Editing a nanobody against a SWIM-type domain-containing protein

Target, a SWIM-type domain-containing protein from Acidobacteriota: MFILQSREQIQKAVERAKARHTLVRFVRFGEYLVRGAAGNFYTVKCEKRGSMKVVDCNCVAGTYGSECYHAASALSLHVGLAACRAH

Starting nanobody, numbered sequentially along the chain: EVQLVESGGGLVRAGGSLRLSCAASLRPSDLYYAEFGWFRQDPGKEREFVAAIEWAGGETSYPDSVKGRFTISKDNARNAVYLQMNNLKPEDTAVYYCAVDLNIYPYYRPLLYWGQGTQVTVSS

This is the structural model for those sequences.
Amino acid sequence: MFILQSREQIQKAVERAKARHTLVRFVRFGEYLVRGAAGNFYTVKCEKRGSMKVVDCNCVAGTYGSECYHAASALSLHVGLAACRAH
Amino acid sequence: EVQLVESGGGLVRAGGSLRLSCAASLRPSDLYYAEFGWFRQDPGKEREFVAAIEWAGGETSYPDSVKGRFTISKDNARNAVYLQMNNLKPEDTAVYYCAVDLNIYPYYRPLLYWGQGTQVTVSS
């Protein structure tokens, strides 16, 4: 789990997601399934906790607070969906 | 039973390199969905995440503290994971642990099986 603190973090996630063709499935706004290399799915949650924007992936790296390609891929979709809902 | 055996620790001067190995007593079918990690622990502190690798695809993740200096890798034939540690600093001194999550339960946090640890000491 990590906290989004800047637009630069979001932009890095989008760039990382573009470098890969990772399947992301929508479950609901703020919850996504990201396909791993073995075909298994990781759960990524993008949510607000008070004033903090939190991204949480249930992989090893994500559990211990590091960014992973699962979180980057889901965040890329999430920010696009959030922008659509604002309009 | 999951058994992980680390080796390759030792004493090295600052700026040096070490390569840690982790041998897994697992069948290839047990490893298909697996994620391996390296962790380290100073006395009196919580274990710190150092590196992870997704077994099937080889995808890796690192915290900023080791990025560019440490490399996690695997050897499918030997069911082994490695940590190449370059440009070592005294603050890298710790017991290093190998761990694995077999990903048996989707949607849950990792269930880590741990090795016994190997000491790395970096002198000034």
């Amino acid at each position: 789990m990590f906290i989004l603190q800047s637009r630069e973090q979001i932009q890095k996630a989008v760039e990382r997601a573009k470098a890969r063709h990772t399947l992301v499935r929508f479950v609901r706004f703020g919850e996504y399934l990201v396909r791993g290399a073995a075909g298994n799915f990781y759960t990524v949650k993008c949510e607000k906790r008070g004033s903090m924007k939190v991204v949480d992936c249930n992989c090893v790296a994500g559990t211990y607070g590091s960014e992973c390609y699962h979180a980057a891929s889901a965040l890329s979709l999430h920010v696009g969906l959030a922008a659509c809902r604002a309009h | 039973e999951v058994q992980l055996v680390e080796s390759g620790g030792g004493l090295v001067r600052a700026g040096g390199s070490l390569r840690l190995s982790c041998a897994a007593s697992l069948r290839p079918s047990d490893l298909y969905y697996a994620e391996f990690g390296w962790f380290r622990q100073d006395p009196g502190k919580e274990r710190e995440f150092v590196a992870a690798i997704e077994w099937a695809g080889g995808e890796t993740s690192y915290p900023d503290s080791v990025k560019g200096r440490f490399t996690i890798s695997k050897d499918n034939a030997r069911n082994a994971v490695y940590l190449q540690m370059n440009n070592l600093k005294p603050e890298d001194t710790a017991v290093y642990y190998c761990a694995v999550d077999l990903n048996i339960y989707p949607y849950y946090r990792p269930l880590l099986y741990w090795g016994q640890g190997t000491q790395v000491t970096v002198s000034s």

All structures here are predictions, and every outcome is computed from the modelled interface rather than measured.

1. Changing E to R at position 59 and D to G at position 101 brings a large predicted loss against the starting baseline. In CDR2, E59 forms a salt bridge with target R20 and lies against target Y69, while D101 in CDR3 only grazes target V60. The candidate cannot be placed reliably on the target. Repulsion between the new arginine and R20 is plausible, though glycine could also loosen CDR3.

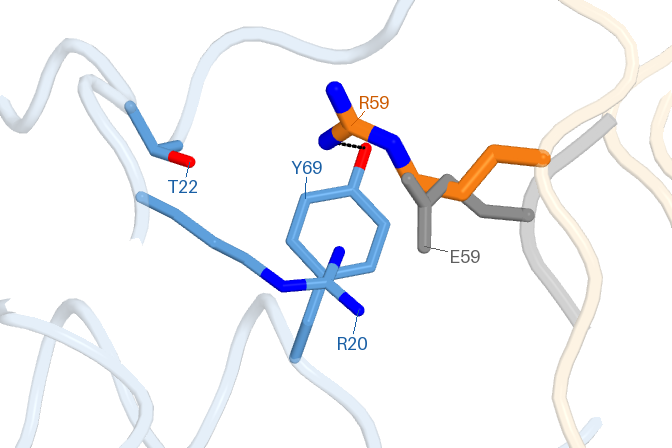
E to R at position 59 near target R20 and Y69, with the old side chain gray, the new one orange and target residues blue. Only one of the repeated predictions is pictured each time, with dashes for its possible hydrogen bonds; the text counts only contacts that most of the models share.

2. E to L at position 54, with P to I at position 110, gives a large predicted loss. The baseline's E54, in CDR2, hydrogen-bonds to target Y69 and the backbone of target A37; P110, in CDR3, rests on target V60 and T63. No dependable binding arrangement emerges for the candidate. Leucine cannot make those bonds and isoleucine lacks proline's rigidity, so either edit could be responsible.

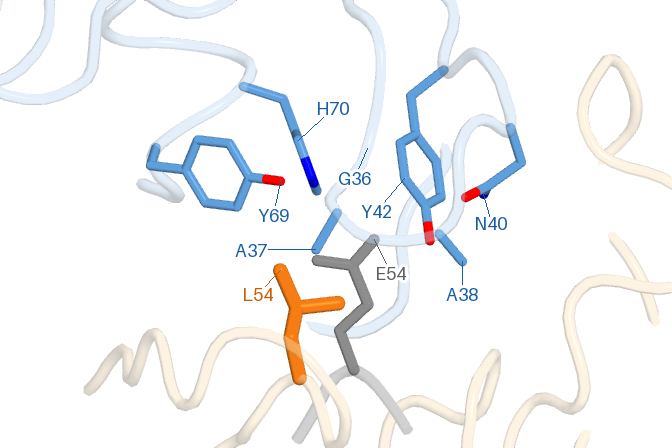
E to L at position 54, with target A37, Y42, Y69 and H70.

3. This candidate carries Y to R at position 32 and I to R at position 104, and the result is a predicted gain. In CDR1, Y32 lies against target A38, which R32 only brushes. Neither residue at CDR3 position 104 keeps a consistent hold on the target. The contacts leave the gain unexplained. Both arginines enter the baseline.

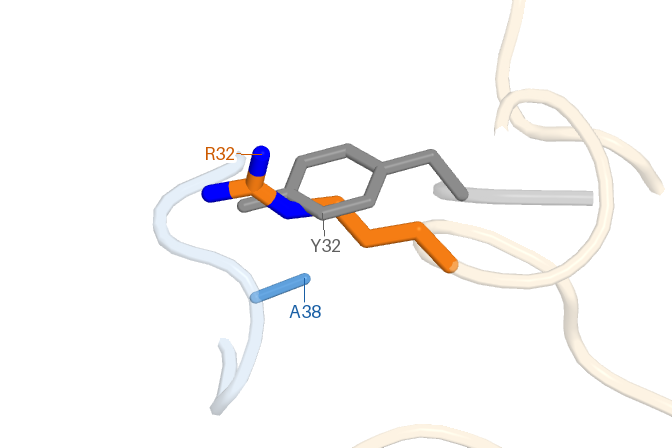
Y to R at position 32, with target A38.

4. A large predicted loss follows G to L at position 57 and Y to W at position 107. The CDR2 leucine makes fuller contact with target A37 than glycine does. In CDR3, however, tryptophan gives up tyrosine's contact with target L33 and just reaches target N58. The bulkier ring may fit poorly, or CDR2 may need glycine's backbone freedom.

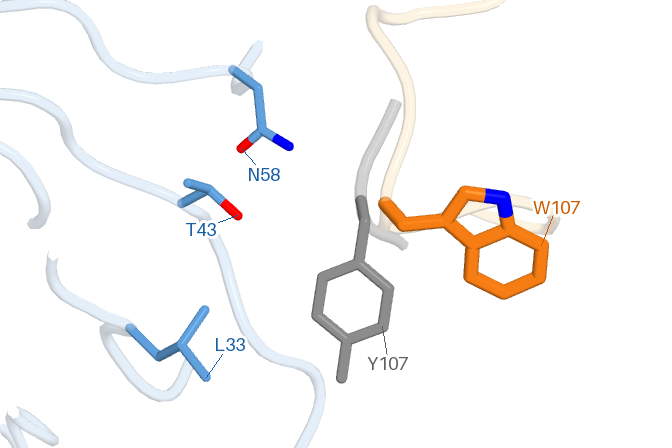
Y to W at position 107, with target L33, T43 and N58.

5. Pairing Y to G at position 33 with E to K at position 59 produces a predicted loss. The CDR1 tyrosine covers target A38 and N40, whereas glycine scarcely reaches A38. K59 still meets target Y69 but puts a positive charge beside target R20 in place of the salt bridge. Binder E54 trades its bond to the target A37 backbone for bonds to target Y42 and H70. Lost ring contact and charge repulsion are both likely costs.

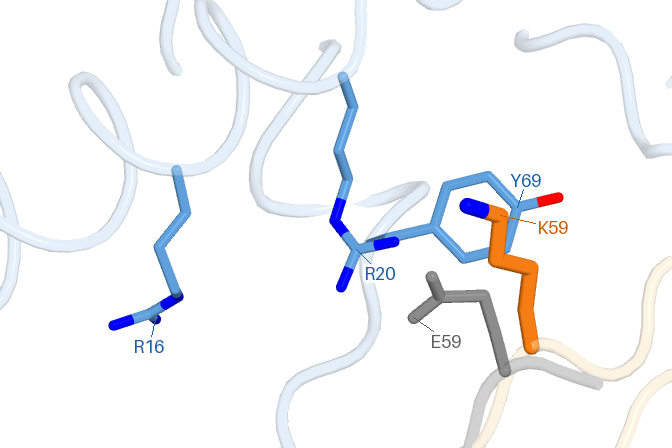
E to K at position 59, with target R16, R20 and Y69.

6. With A to E at position 52 and E to P at position 59, the prediction is essentially unchanged. E52, in CDR2, turns light contact with target V60 and A61 into close contact and hydrogen-bonds to the A61 backbone. P59 stays against target R20 and Y69 without a salt bridge. That bridge may be dispensable, or the new contacts may offset its removal. The baseline stands.

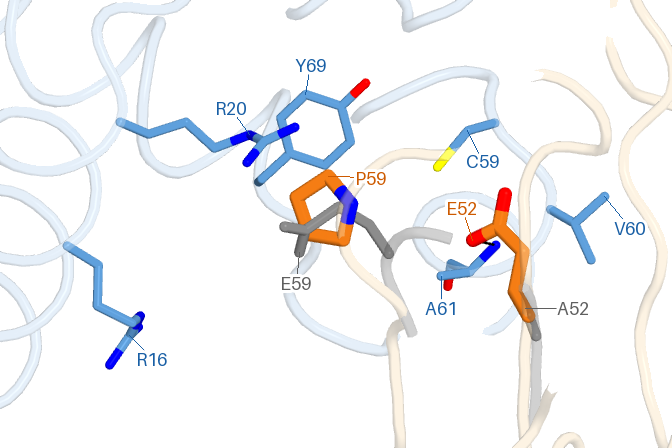
E to P at position 59 and A to E at position 52, with target R20, V60, A61 and Y69.

7. E to Q at position 35 and S to R at position 61 together cause a large predicted loss. Q35, in CDR1, keeps the hydrogen bond to the target V60 backbone and adds contact with target Y42 and C59. In CDR2, serine only skims the target, while R61 presses against target R16, A61 and E67, forming a salt bridge with E67. Crowding and repulsion from R16 may outweigh that bridge. Framework F39 also loses contact with target V60.

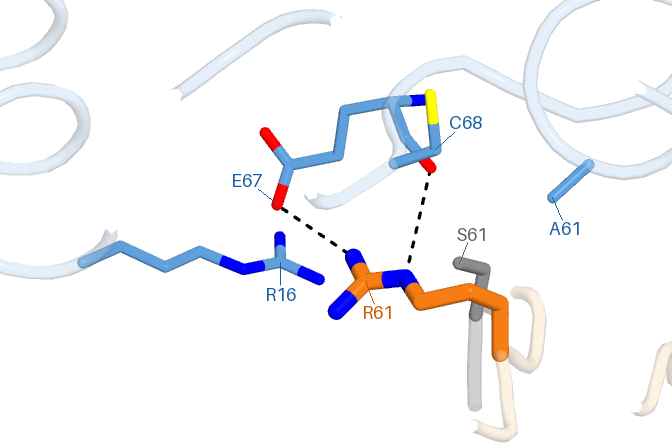
S to R at position 61, with target R16, A61, E67 and C68.

8. The edits L to I at position 31 and E to T at position 35 yield a predicted gain. CDR1 position 31 makes no lasting contact with either side chain. T35 drops the hydrogen bond to target V60 but stays against that residue; a small, uncharged side chain may suit this nonpolar neighbour. CDR3 gains contacts too: D101 meets target V60, P106 meets target F41, and Y107 hydrogen-bonds to target E31. Both edits are carried forward, with their separate effects unknown.

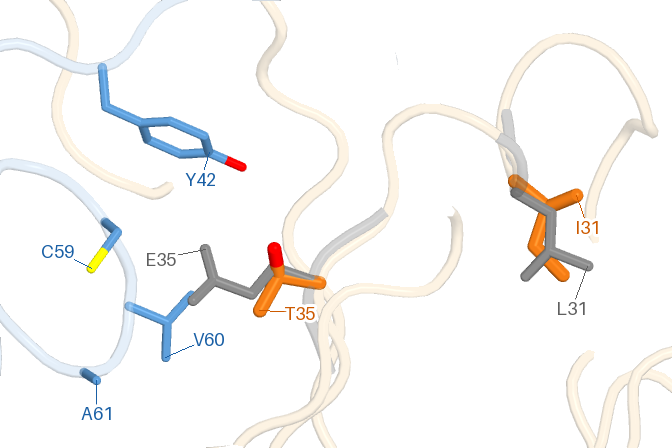
E to T at position 35 and L to I at position 31, with target Y42, C59, V60 and A61.

9. Combining A to R at position 56 with R to L at position 104 leads to a large predicted loss. In CDR2, A56 sits against target A37 and A38, but arginine retains only A37. L104 gives up a faint contact with target N40. Binder N103 gains hydrogen bonds, yet binder Y33, T35 and P106 lose their contacts with target N40, V60 and F41, respectively. The long arginine may sit badly against the target's alanine-containing loop.

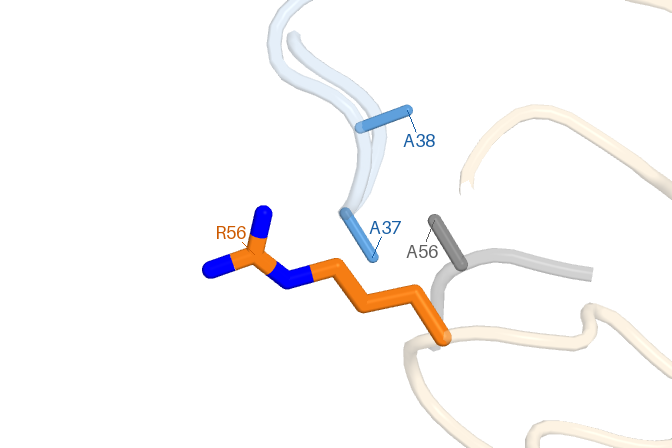
A to R at position 56, with target A37 and A38.

10. The prediction holds level for E to D at position 59 and Y to V at position 107. Aspartate preserves the negative charge and the salt bridge with target R20. Valine loses tyrosine's hydrogen bond to target E31 and its contacts with target L33 and T43, while binder Y108 moves against target T43 and N58. The neighbouring ring may be compensating. Neither edit is kept.

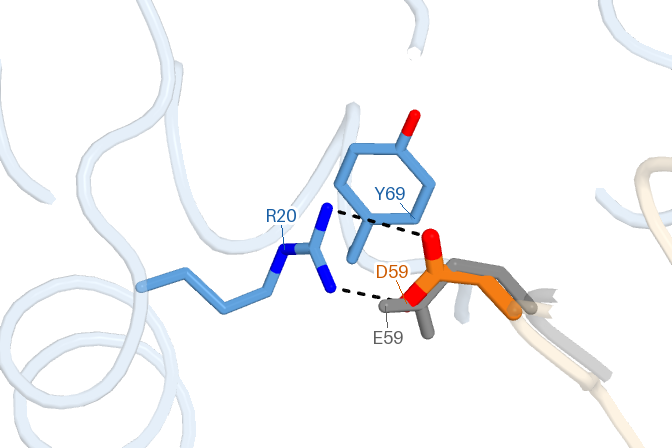
E to D at position 59, with target R20 and Y69.

11. R to W at position 104 and Y to M at position 108 make no appreciable predicted difference. W104 stays peripheral, brushing target N40 and F41. In CDR3, M108 hydrogen-bonds to target N58 just as tyrosine does. That bond comes from the binder's backbone, which probably explains the tolerance. The baseline remains.

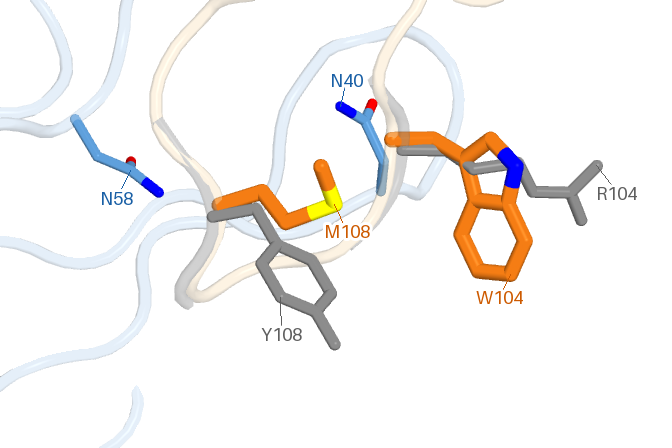
Y to M at position 108 and R to W at position 104, with target N40 and N58.

12. A predicted gain comes from T to D at position 60 and L to N at position 111. In CDR2, T60 has no regular partner, whereas the D60 backbone hydrogen-bonds to target R16. Position 111, in CDR3, stays clear of the target. Binder A52 settles against target V60, and E54 regains its bond to the target A37 backbone. CDR2 may be better seated, though neither edit is tested alone. This candidate becomes the baseline.

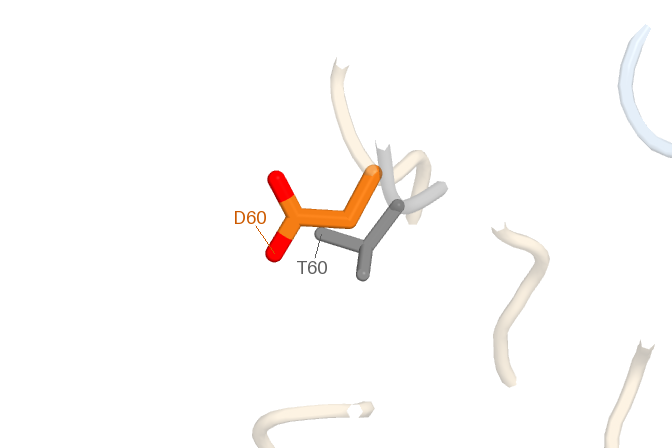
T to D at position 60, with no target residue near enough to be drawn.

13. Y to S at position 33, together with Y to L at position 108, results in a predicted loss. Serine makes only glancing contact with target A38 and N40, which the tyrosine ring covers, and binder E54 loses contact with target Y42. L108 retains the backbone bond to target N58. Given the earlier loss with glycine at 33, the missing ring there is the likelier cause.

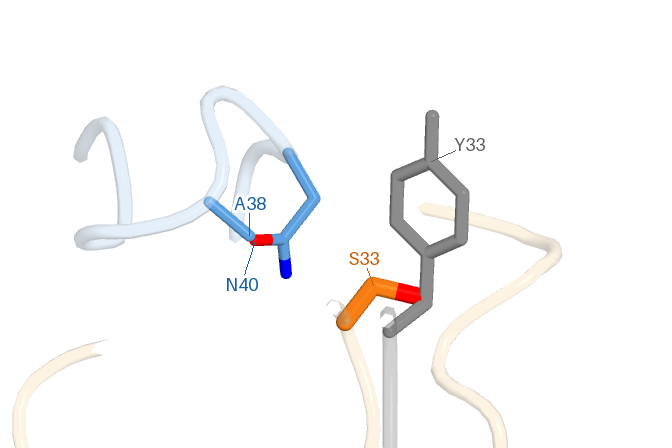
Y to S at position 33, with target A38 and N40.

14. For T to P at position 35 and S to P at position 61, the predicted loss is large. The baseline's T35 hydrogen-bonds to target Y42 and touches target V60; proline only grazes Y42. P61 leans on target E67. The nanobody repositions, with binder F49 and A52 leaving target V60 as L112 reaches it. Either proline could distort the backbone supporting this surface.

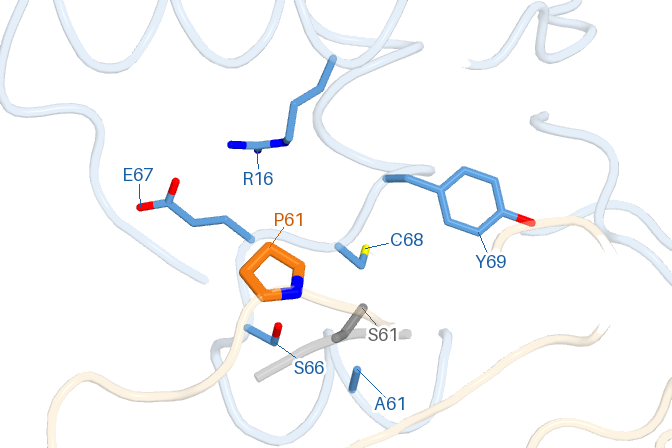
S to P at position 61, with target R16, A61, E67 and Y69.

15. D to G at position 60 and Y to T at position 108 leave the prediction about where it is. Glycine loses the backbone bond to target R16, keeping only slight contact, while T108 maintains the backbone bond to target N58. This suggests that the bond from position 60 is not essential and may not explain the gain in candidate 12. The baseline is retained.

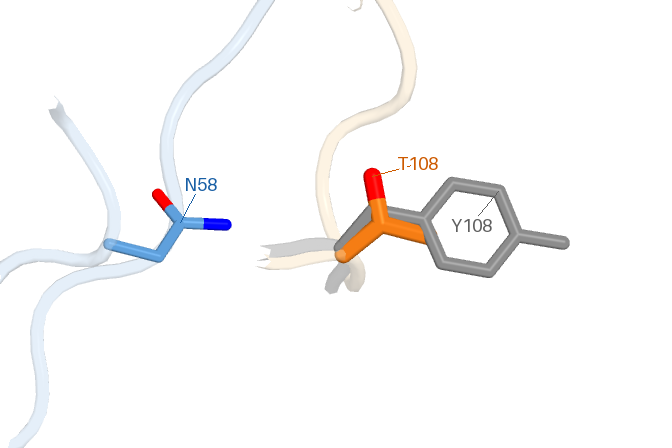
Y to T at position 108, with target N58.

16. Introducing R to T at position 104 and P to L at position 110 incurs a predicted loss. T104 brushes target N40 as arginine does, and L110 meets target V60 and T63 as proline does. Elsewhere, binder Y105 and P106 gain contacts, but Y33 leaves target N40, and T35 and F49 leave target V60. As candidate 2 also hints, proline may matter for the shape it gives CDR3.

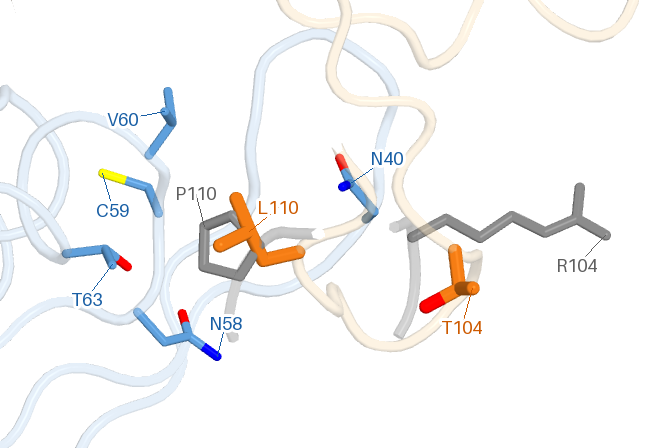
P to L at position 110 and R to T at position 104, with target N40, V60 and T63.

17. E to L at position 54 and Y to N at position 107 give a large predicted loss. Leucine touches target Y69 and H70 but loses glutamate's hydrogen bonds to them and to the target A37 backbone. N107 only skims target T43 and N58, and binder F39, F49 and A52 lose contact with target V60. Since valine is tolerated at 107 and L54 also accompanies a large loss in candidate 2, position 54 is the stronger suspect.

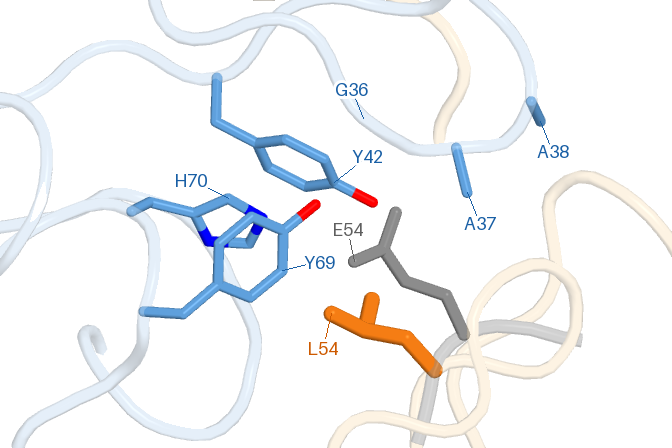
E to L at position 54, with target A37, Y42, Y69 and H70.

The best design is candidate 12, a large predicted gain over the start with a confidently modelled interface. It carries I31, R32, T35, D60, R104 and N111.

Final sequence: EVQLVESGGGLVRAGGSLRLSCAASLRPSDIRYATFGWFRQDPGKEREFVAAIEWAGGEDSYPDSVKGRFTISKDNARNAVYLQMNNLKPEDTAVYYCAVDLNRYPYYRPNLYWGQGTQVTVSS

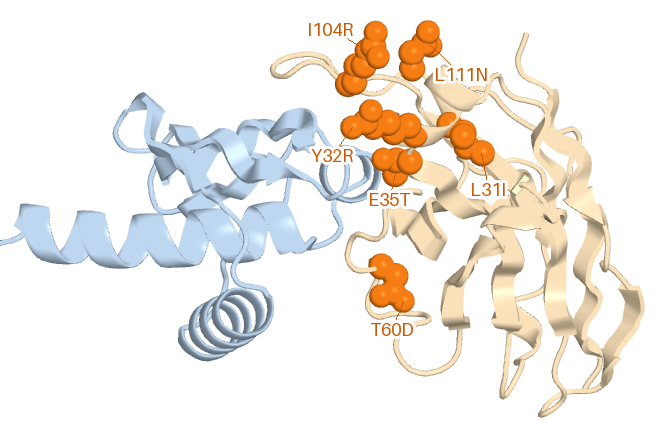
The final complex, with the target pale blue, the binder pale orange and side chains that differ from the start shown as orange spheres.

The predictions favor a binder that surrounds target V60 and the adjacent helical residues with mostly nonpolar side chains. Framework F39 and F49, along with A52, P110 and L112, provide this cover, with small, polar T35 alongside. Binder R109 adds a salt bridge with target D56 and hydrogen bonds to target C57 and T63, although it, F39, F49 and L112 are never varied.

Since all edits come in pairs, individual preferences are inferences. The predictions favor glutamate at binder position 54 for hydrogen bonds to target A37, Y69 and H70, a tyrosine ring at 33 over target A38 and N40, and proline at 110. Facing target R16 and R20, position 59 accepts an acidic residue or proline. Position 108 bonds through its backbone and accepts varied side chains. The changes to avoid are positive charge at 59, leucine at 54, a small residue at 33 and, more tentatively, bulk at 56, 57 or 61 and proline at 35 or 61.